The target is a YCII-related domain-containing protein from a Deltaproteobacteria bacterium. Its binding site combines a helical surface with the adjoining β-strands, and the binder is a 120-residue nanobody (VHH).

Target sequence: MKFMLLIVGGDPDLPQPSEAQMGSMLAQFQQIGADLTAQGKLVHSARLRPNAEAKTVKLAGDGKRVIVDGPFTETKEAVGGYYLGDFVSEAEAIEWARRFPPFFHIEVRQVWEM

Starting nanobody: EVQLVESGGGLVQPGGSLRLSCTTSTSIFSFNVMGWYRQAPGKQRELVASILTDGRTNYADSMKGRFTISRDNARNTVFLEMNNLTTEDTAVYYCNAATWEDPFTLIQYWGQGTQVTVSS

A model of the two together, with the target as the first chain:
């Protein structure tokens, strides 16, 4: 079963990492990626460009598409990256999500397999 | 620049043993994970075994304790010891090394593969 682990930053109620914590955080992400790879569970991962570079193609009230700067959200929270993993269950995917540094929320969502 | 060279494949009878070697052109500590994959004719490439930088190992369930991954850091070499081989183990075995350029960017390197054939 494939699950997307969405790394969500920008919540003002979350702590911000210090410079020392930034280095530790990088190593923690790398270790999670390495562990997933070593177990054959990593399908794909990518870091997204900053929110300011995002464009949203929205439907306007007349049904036409309009391009708006920024990510699709009414809050400051946005996806900064993702891991796509192959897991035996949602419970496993959630246990992997618990490993991420405490500076992000992790949204766990199953991918429909066609 | 990065090169992985496998050796030690060949023909072996069922129940036999082989030791595969993979030597890297760079320091083994340049990679977060090294491992062995295999691909039988008409099948997808599958993980066999992996070893992390800190020495932790992982094995595919089908190996059932028959295979052992190890490394010699001084020689930049990773080994796969394969015991009690069956015809189902016949495949090309590929050395793999993985590193993370940043927290999300996986870079993988592959050897050219070494043939393992198990037949009576």
């Amino acid at each position: 079963m494939k699950f997307m682990l969405l790394i969500v930053g920008g919540d003002p109620d979350l702590p911000q990492p210090s410079e020392a914590q930034m280095g530790s955080m990088l190593a923690q992400f790398q270790q999670i990626g390495a562990d997933l790879t070593a177990q054959g569970k990593l399908v794909h991962s990518a870091r997204l460009r900053p929110n300011a570079e995002a464009k949203t193609v929205k439907l306007a009230g007349d049904g036409k598409r309009v391009i708006v700067d920024g990510p699709f959200t009414e809050t400051k929270e946005a996806v900064g990256g993702y891991y796509l993993g192959d897991f035996v269950s949602e419970a496993e995917a959630i246990e992997w999500a618990r490993r991420f540094p405490p500076f992000f929320h992790i949204e766990v969502r199953q991918v429909w397999e066609m | 620049e990065v090169q992985l060279v496998e050796s030690g494949g060949g023909l072996v009878q069922p129940g036999g043993s082989l030791r595969l070697s993979c030597t890297t052109s760079t320091s083994i500590f340049s990679f977060n994970v090294m491992g062995w994959y295999r691909q039988a004719p008409g099948k997808q490439r599958e993980l066999v075994a992996s070893i992390l930088t800190d020495g932790r190992t992982n094995y595919a369930d089908s190996m059932k304790g028959r295979f052992t991954i190890s490394r010699d850091n001084a020689r930049n070499t990773v080994f796969l010891e394969m015991n009690n081989l069956t015809t189902e183990d016949t495949a090309v075995y590929y050395c793999n090394a993985a590193t993370w350029e940043d927290p999300f960017t996986l870079i993988q390197y592959w050897g050219q593969g070494t043939q393992v054939t198990v037949s009576s």

Residues are numbered sequentially along each chain, not by an antibody scheme. All structures and effects on binding are computed, not measured.

At the start, nanobody residues V33 (CDR1) and S50, L52 and N58 (CDR2) surround target A38, while framework L47 meets target Q39. From CDR3, W100, P103 and F104 reach across the helix and strands. Each mutant is built on, and compared with, the best design so far.

## Mutant 1

L52F+F104M lowers predicted affinity. Originally, nanobody L52 rests against target A34 and A38, and F104 lies among target I7, F29, A46, R47, G81 and Y83. The mutant cannot be placed reliably, so its contacts are unknown. Methionine may fill this largely hydrophobic pocket less well than a ring, but either substitution could be responsible.

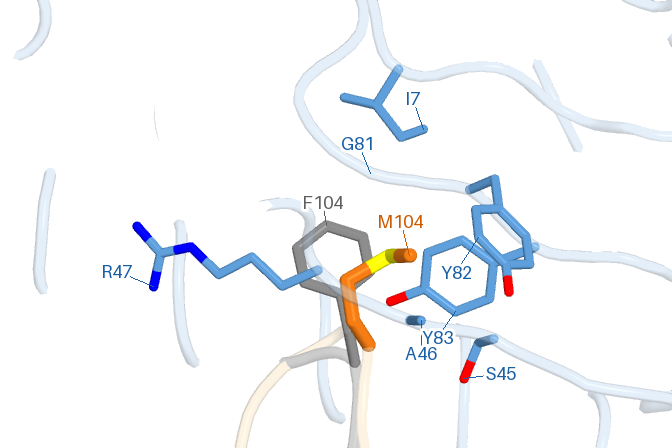
F104M overlaid on the earlier pose near target I7, A46 and Y83, with the old side chain gray, the new one orange and target residues blue. These views use one predicted model apiece and draw its polar contacts as dashes; some don't hold up in repeat predictions, and the text doesn't count them.

## Mutant 2

S50R+F104L is less likely to bind, by the model, and no dependable pose emerges. Nanobody S50 originally hydrogen-bonds to the backbone of target A38, a close approach that may leave no room for arginine. Leucine also removes the ring at 104, and the two effects cannot be separated.

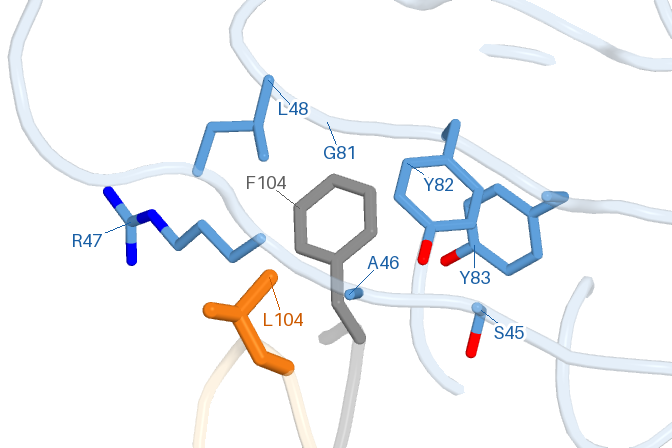
F104L overlaid on the earlier pose near target A46, R47 and Y83.

## Mutant 3

The predicted effect of W100F+Q108E is negative. Nanobody W100 contacts target G33, L42 and Y83, whereas Q108, also in CDR3, has no consistent partner. The mutant's placement is uncertain, so contacts cannot show whether the smaller ring or the added charge matters.

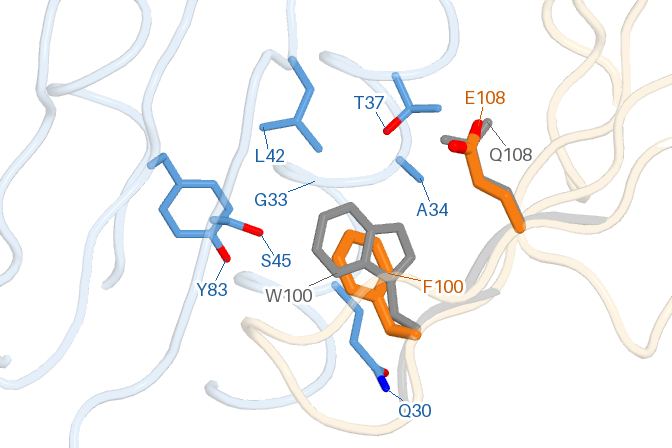
W100F+Q108E overlaid on the earlier pose, with target G33, L42 and Y83.

## Mutant 4

S50R+R56K is expected to reduce affinity. Both positions make polar contacts in the starting design: S50 with the backbone of target A38, and R56 through a salt bridge to target D35. Lysine keeps the charge but has a shorter reach. Without a reliable pose, its effect cannot be distinguished from possible crowding at 50.

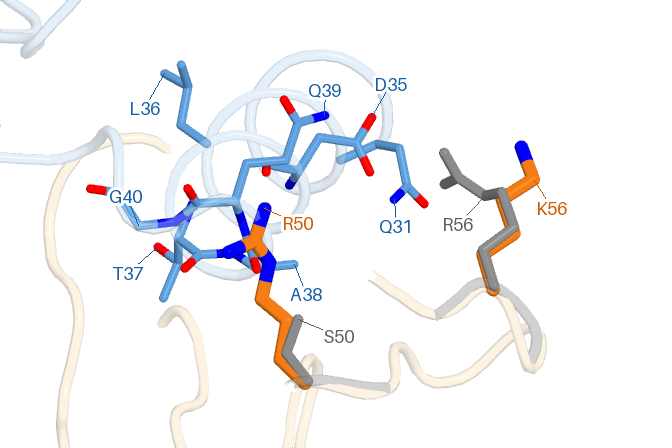
S50R+R56K overlaid on the earlier pose near target D35 and A38.

## Mutant 5

With S50R+D102E, predicted affinity is lower and the binding geometry is unresolved. Nanobody D102 only grazes target R47, and glutamate preserves its charge. All three mutants containing S50R fare poorly, which suggests that arginine does not fit beside target A38, although it is never tested alone.

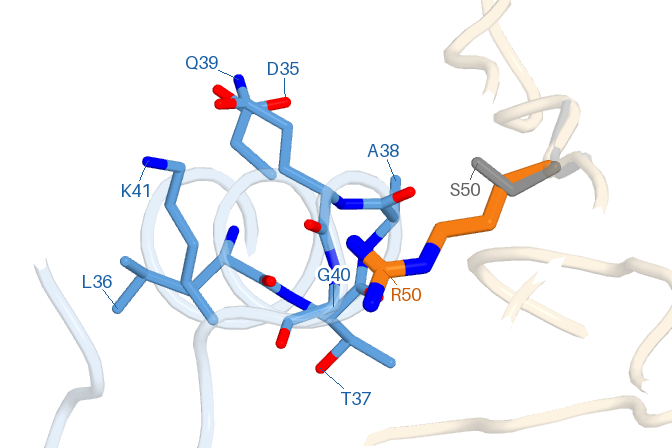
S50R overlaid on the earlier pose near target T37, A38 and Q39.

## Mutant 6

V33I has a negative predicted effect. The nanobody's valine sits against target A38, and adding just one methylene group leaves the model without a convincing complex. Space against the helix appears limited.

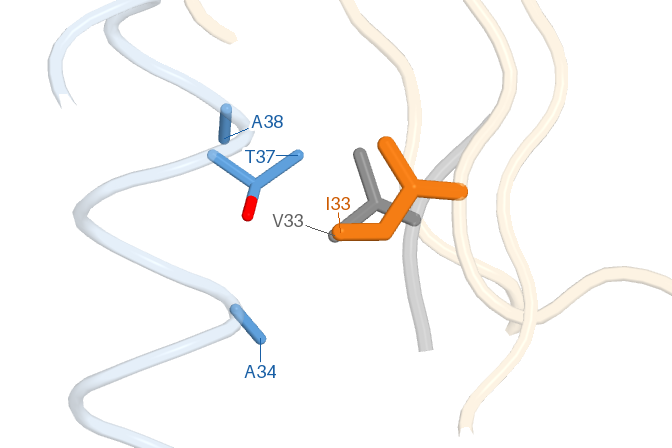
V33I beside target A34, T37 and A38.

## Mutant 7

By the model, L52K+R56Y is less likely to bind. Lysine puts a charge where leucine covered target A34 and A38, and tyrosine cannot form the salt bridge to target D35. Either could be costly, but no trustworthy pose is available to decide.

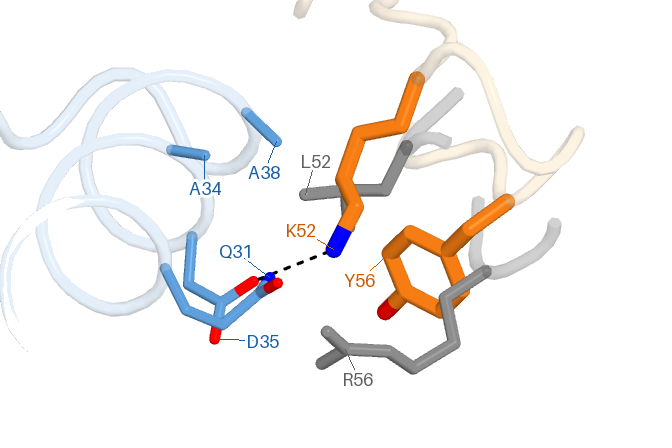
L52K+R56Y beside target A34, D35 and A38.

## Mutant 8

L52F alone lowers predicted affinity, again without a well-defined complex. The flat ring may fit target A34 and A38 less well than branched leucine. This substitution could account for mutant 1, leaving the effect of F104M open.

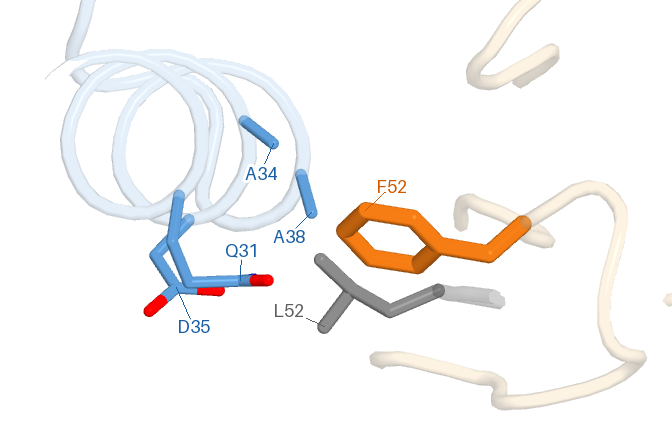
L52F beside target A34 and A38.

## Mutant 9

V33F+N58Q is expected to reduce affinity. Both original nanobody residues touch target A38, and both replacements are larger. Crowding is plausible, but the pose is too uncertain to confirm it or implicate either substitution.

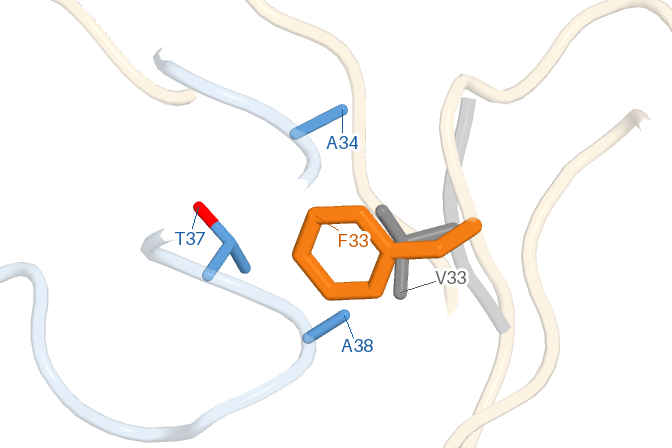
V33F overlaid on the earlier pose near target A34, T37 and A38.

## Mutant 10

With P103F, predicted affinity is much higher. The nanobody's proline contacted target L26 and F29, with a backbone hydrogen bond to Y83; phenylalanine instead lies against L26 and Q30. Its neighbors shift too: W100 gains target A34, T37 and a hydrogen bond to S45, while F104 loses target I7, A46 and G81. A larger hydrophobic face and release of proline's backbone constraint may let CDR3 settle better against the helix. P103F is carried forward.

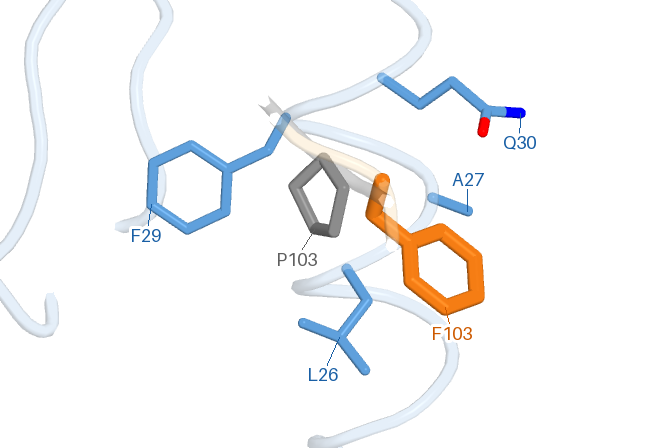
P103F beside target L26, F29 and Q30.

## Mutant 11

The predicted effect of L52V is negative. Leucine covered target A34 and A38, but the shorter valine hardly reaches A38. A new contact between nanobody L106 and target H44 apparently does not compensate. Together with L52F, this suggests that leucine's size and shape suit the position.

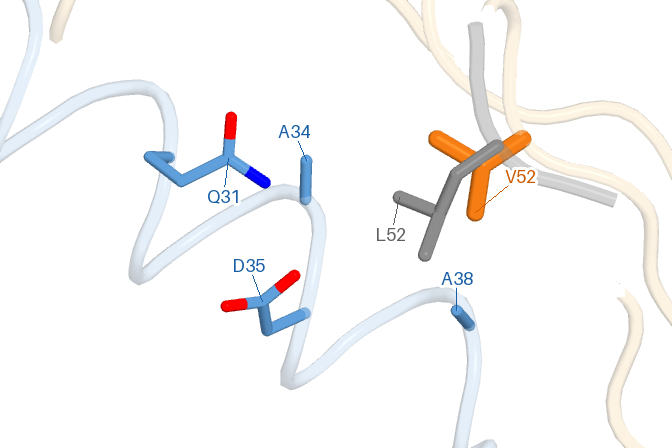
L52V beside target A34 and A38.

## Mutant 12

V33Y is far less likely to bind, by the model. In the best design so far, V33 nestles against target A34, T37 and A38. Tyrosine yields no credible pose, consistent with too much bulk against the helix.

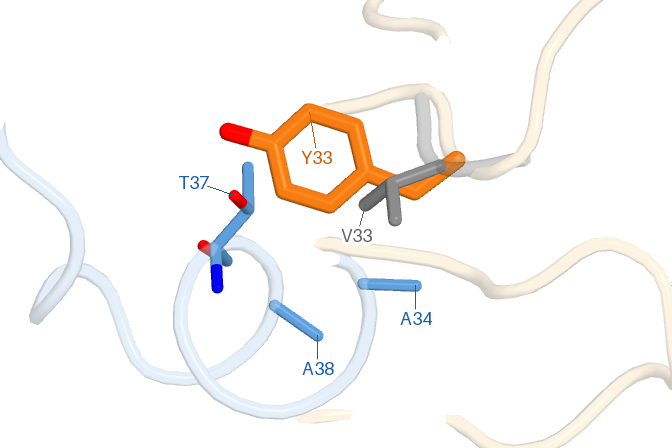
V33Y overlaid on the earlier pose near target A34, T37 and A38.

## Mutant 13

W100F+D102N is expected to enhance affinity. F100 keeps tryptophan's contacts with target Q30, G33, A34 and L42, loses T37 and the S45 hydrogen bond, and forms a backbone hydrogen bond to Q30. N102 touches target R47, whereas aspartate had no stable partner. Nanobody F104 exchanges target L26 for A46 and Y83, and the L106 backbone now hydrogen-bonds to target S45.

CDR3 may thus sit better along the strand. Neither substitution earns the credit alone, and the contrast with mutant 3 suggests that the effect of W100F depends on context. Both join P103F in the best design so far.

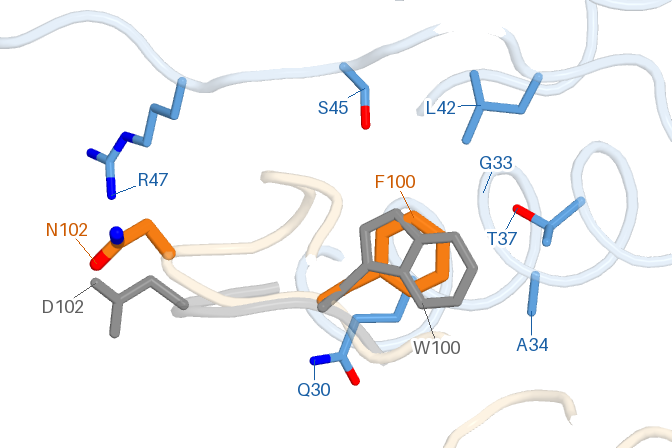
W100F+D102N with target Q30, G33, A34, L42, S45 and R47.

## Mutant 14

V33M+N102F gives lower predicted affinity. M33 still contacts target T37 and A38, and F102 still contacts target R47, so the contacts do not explain the decline. It does fit the poor showing of every larger residue tried at 33.

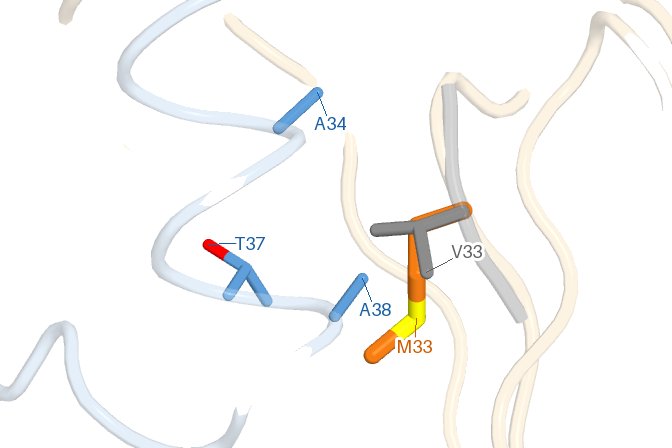
V33M beside target A34, T37 and A38.

## Mutant 15

F104Y+T105I has a negative predicted effect. Y104 retains phenylalanine's contacts, adding target I7 and a hydrogen bond to the G80 backbone, and nanobody N102 gains a hydrogen bond to target R47. However, I105, though touching target A46 and R47, loses threonine's hydrogen bond to the R47 backbone. That loss, or the cost of burying tyrosine's hydroxyl, may outweigh the gains.

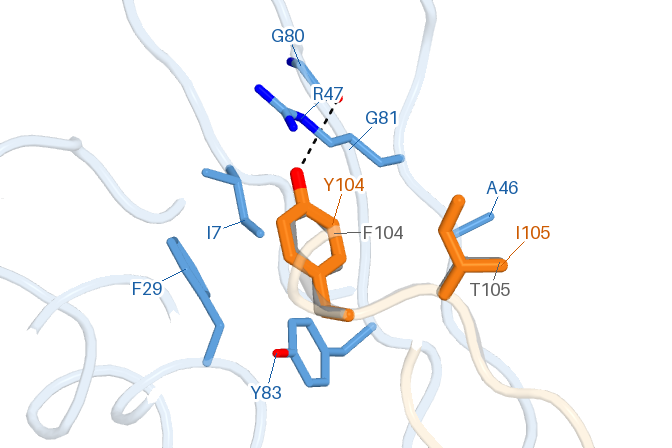
F104Y+T105I with target I7, A46, R47 and G80.

## Mutant 16

N102D+F103P, which restores two starting residues, is expected to reduce affinity sharply. D102 forms a backbone hydrogen bond to target R47, while P103 contacts target L26 and F29 in place of phenylalanine's L26 and R47. Given mutant 10, losing F103 is probably the main cause, though aspartate may contribute.

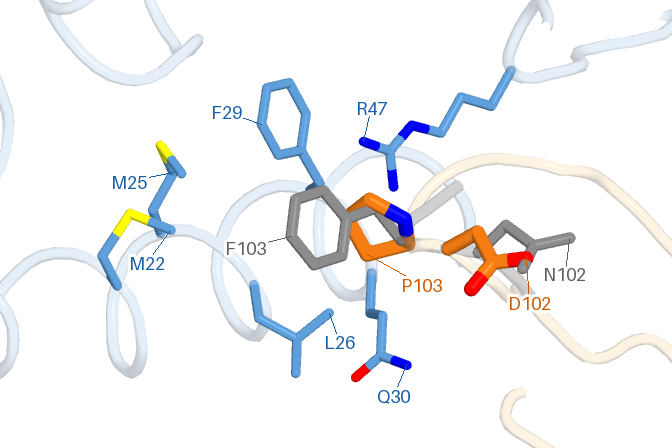
N102D+F103P with target L26, F29 and R47.

## Mutant 17

Predicted affinity is much lower with F100H+T105V. The more polar H100 touches and hydrogen-bonds to target Q30 but loses G33, A34 and L42. V105 contacts target A46 and R47 but lacks the hydroxyl that bonded to the R47 backbone. Nanobody F104 and L106 each lose a backbone hydrogen bond to target S45, although F103 gains one to Q30 and L106 reaches G33. Weaker hydrophobic contact and looser strand pairing may both contribute.

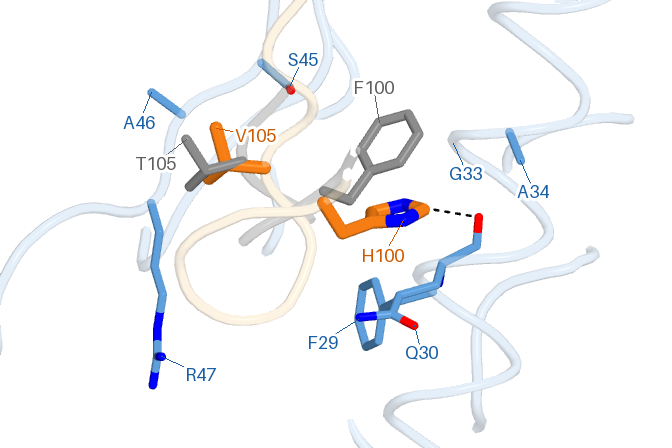
F100H+T105V with target Q30, G33, A34, S45 and R47.

## Final design and target preferences

The best design overall is mutant 13, which carries W100F+D102N+P103F. Its interface is modelled with confidence, and its predicted affinity is far above that of the starting nanobody.

Final sequence: EVQLVESGGGLVQPGGSLRLSCTTSTSIFSFNVMGWYRQAPGKQRELVASILTDGRTNYADSMKGRFTISRDNARNTVFLEMNNLTTEDTAVYYCNAATFENFFTLIQYWGQGTQVTVSS

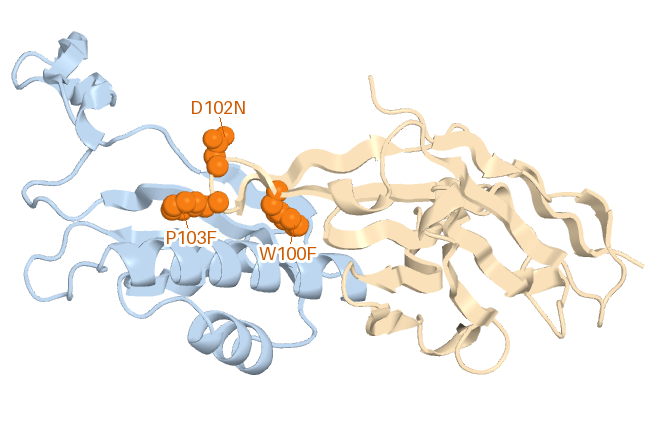
The final complex, with the target pale blue, the nanobody pale orange and side chains that differ from the start as orange spheres.

Around target A38, the predictions favor the original close fit: compact V33, small polar S50, aliphatic L52 and N58, with R56 pairing with target D35. Larger residues at 33 and either an aromatic or a shorter side chain at 52 are disfavored. Arginine at 50 is also best avoided, although that evidence comes only from double mutants.

In CDR3, the predictions favor hydrophobic rings: F100 over target G33, A34 and L42, F103 against L26, and F104 among F29, A46, G81 and Y83. Phenylalanine in place of proline at 103 has the clearest support. Along the target strand, they favor neutral, polar N102 beside R47, the T105 hydroxyl bonded to the R47 backbone, and backbone hydrogen bonds from F104 and L106 to S45. Mutants that replace T105 with a nonpolar residue, alongside a more polar ring at 100 or 104, are predicted to bind less well even when they add new contacts.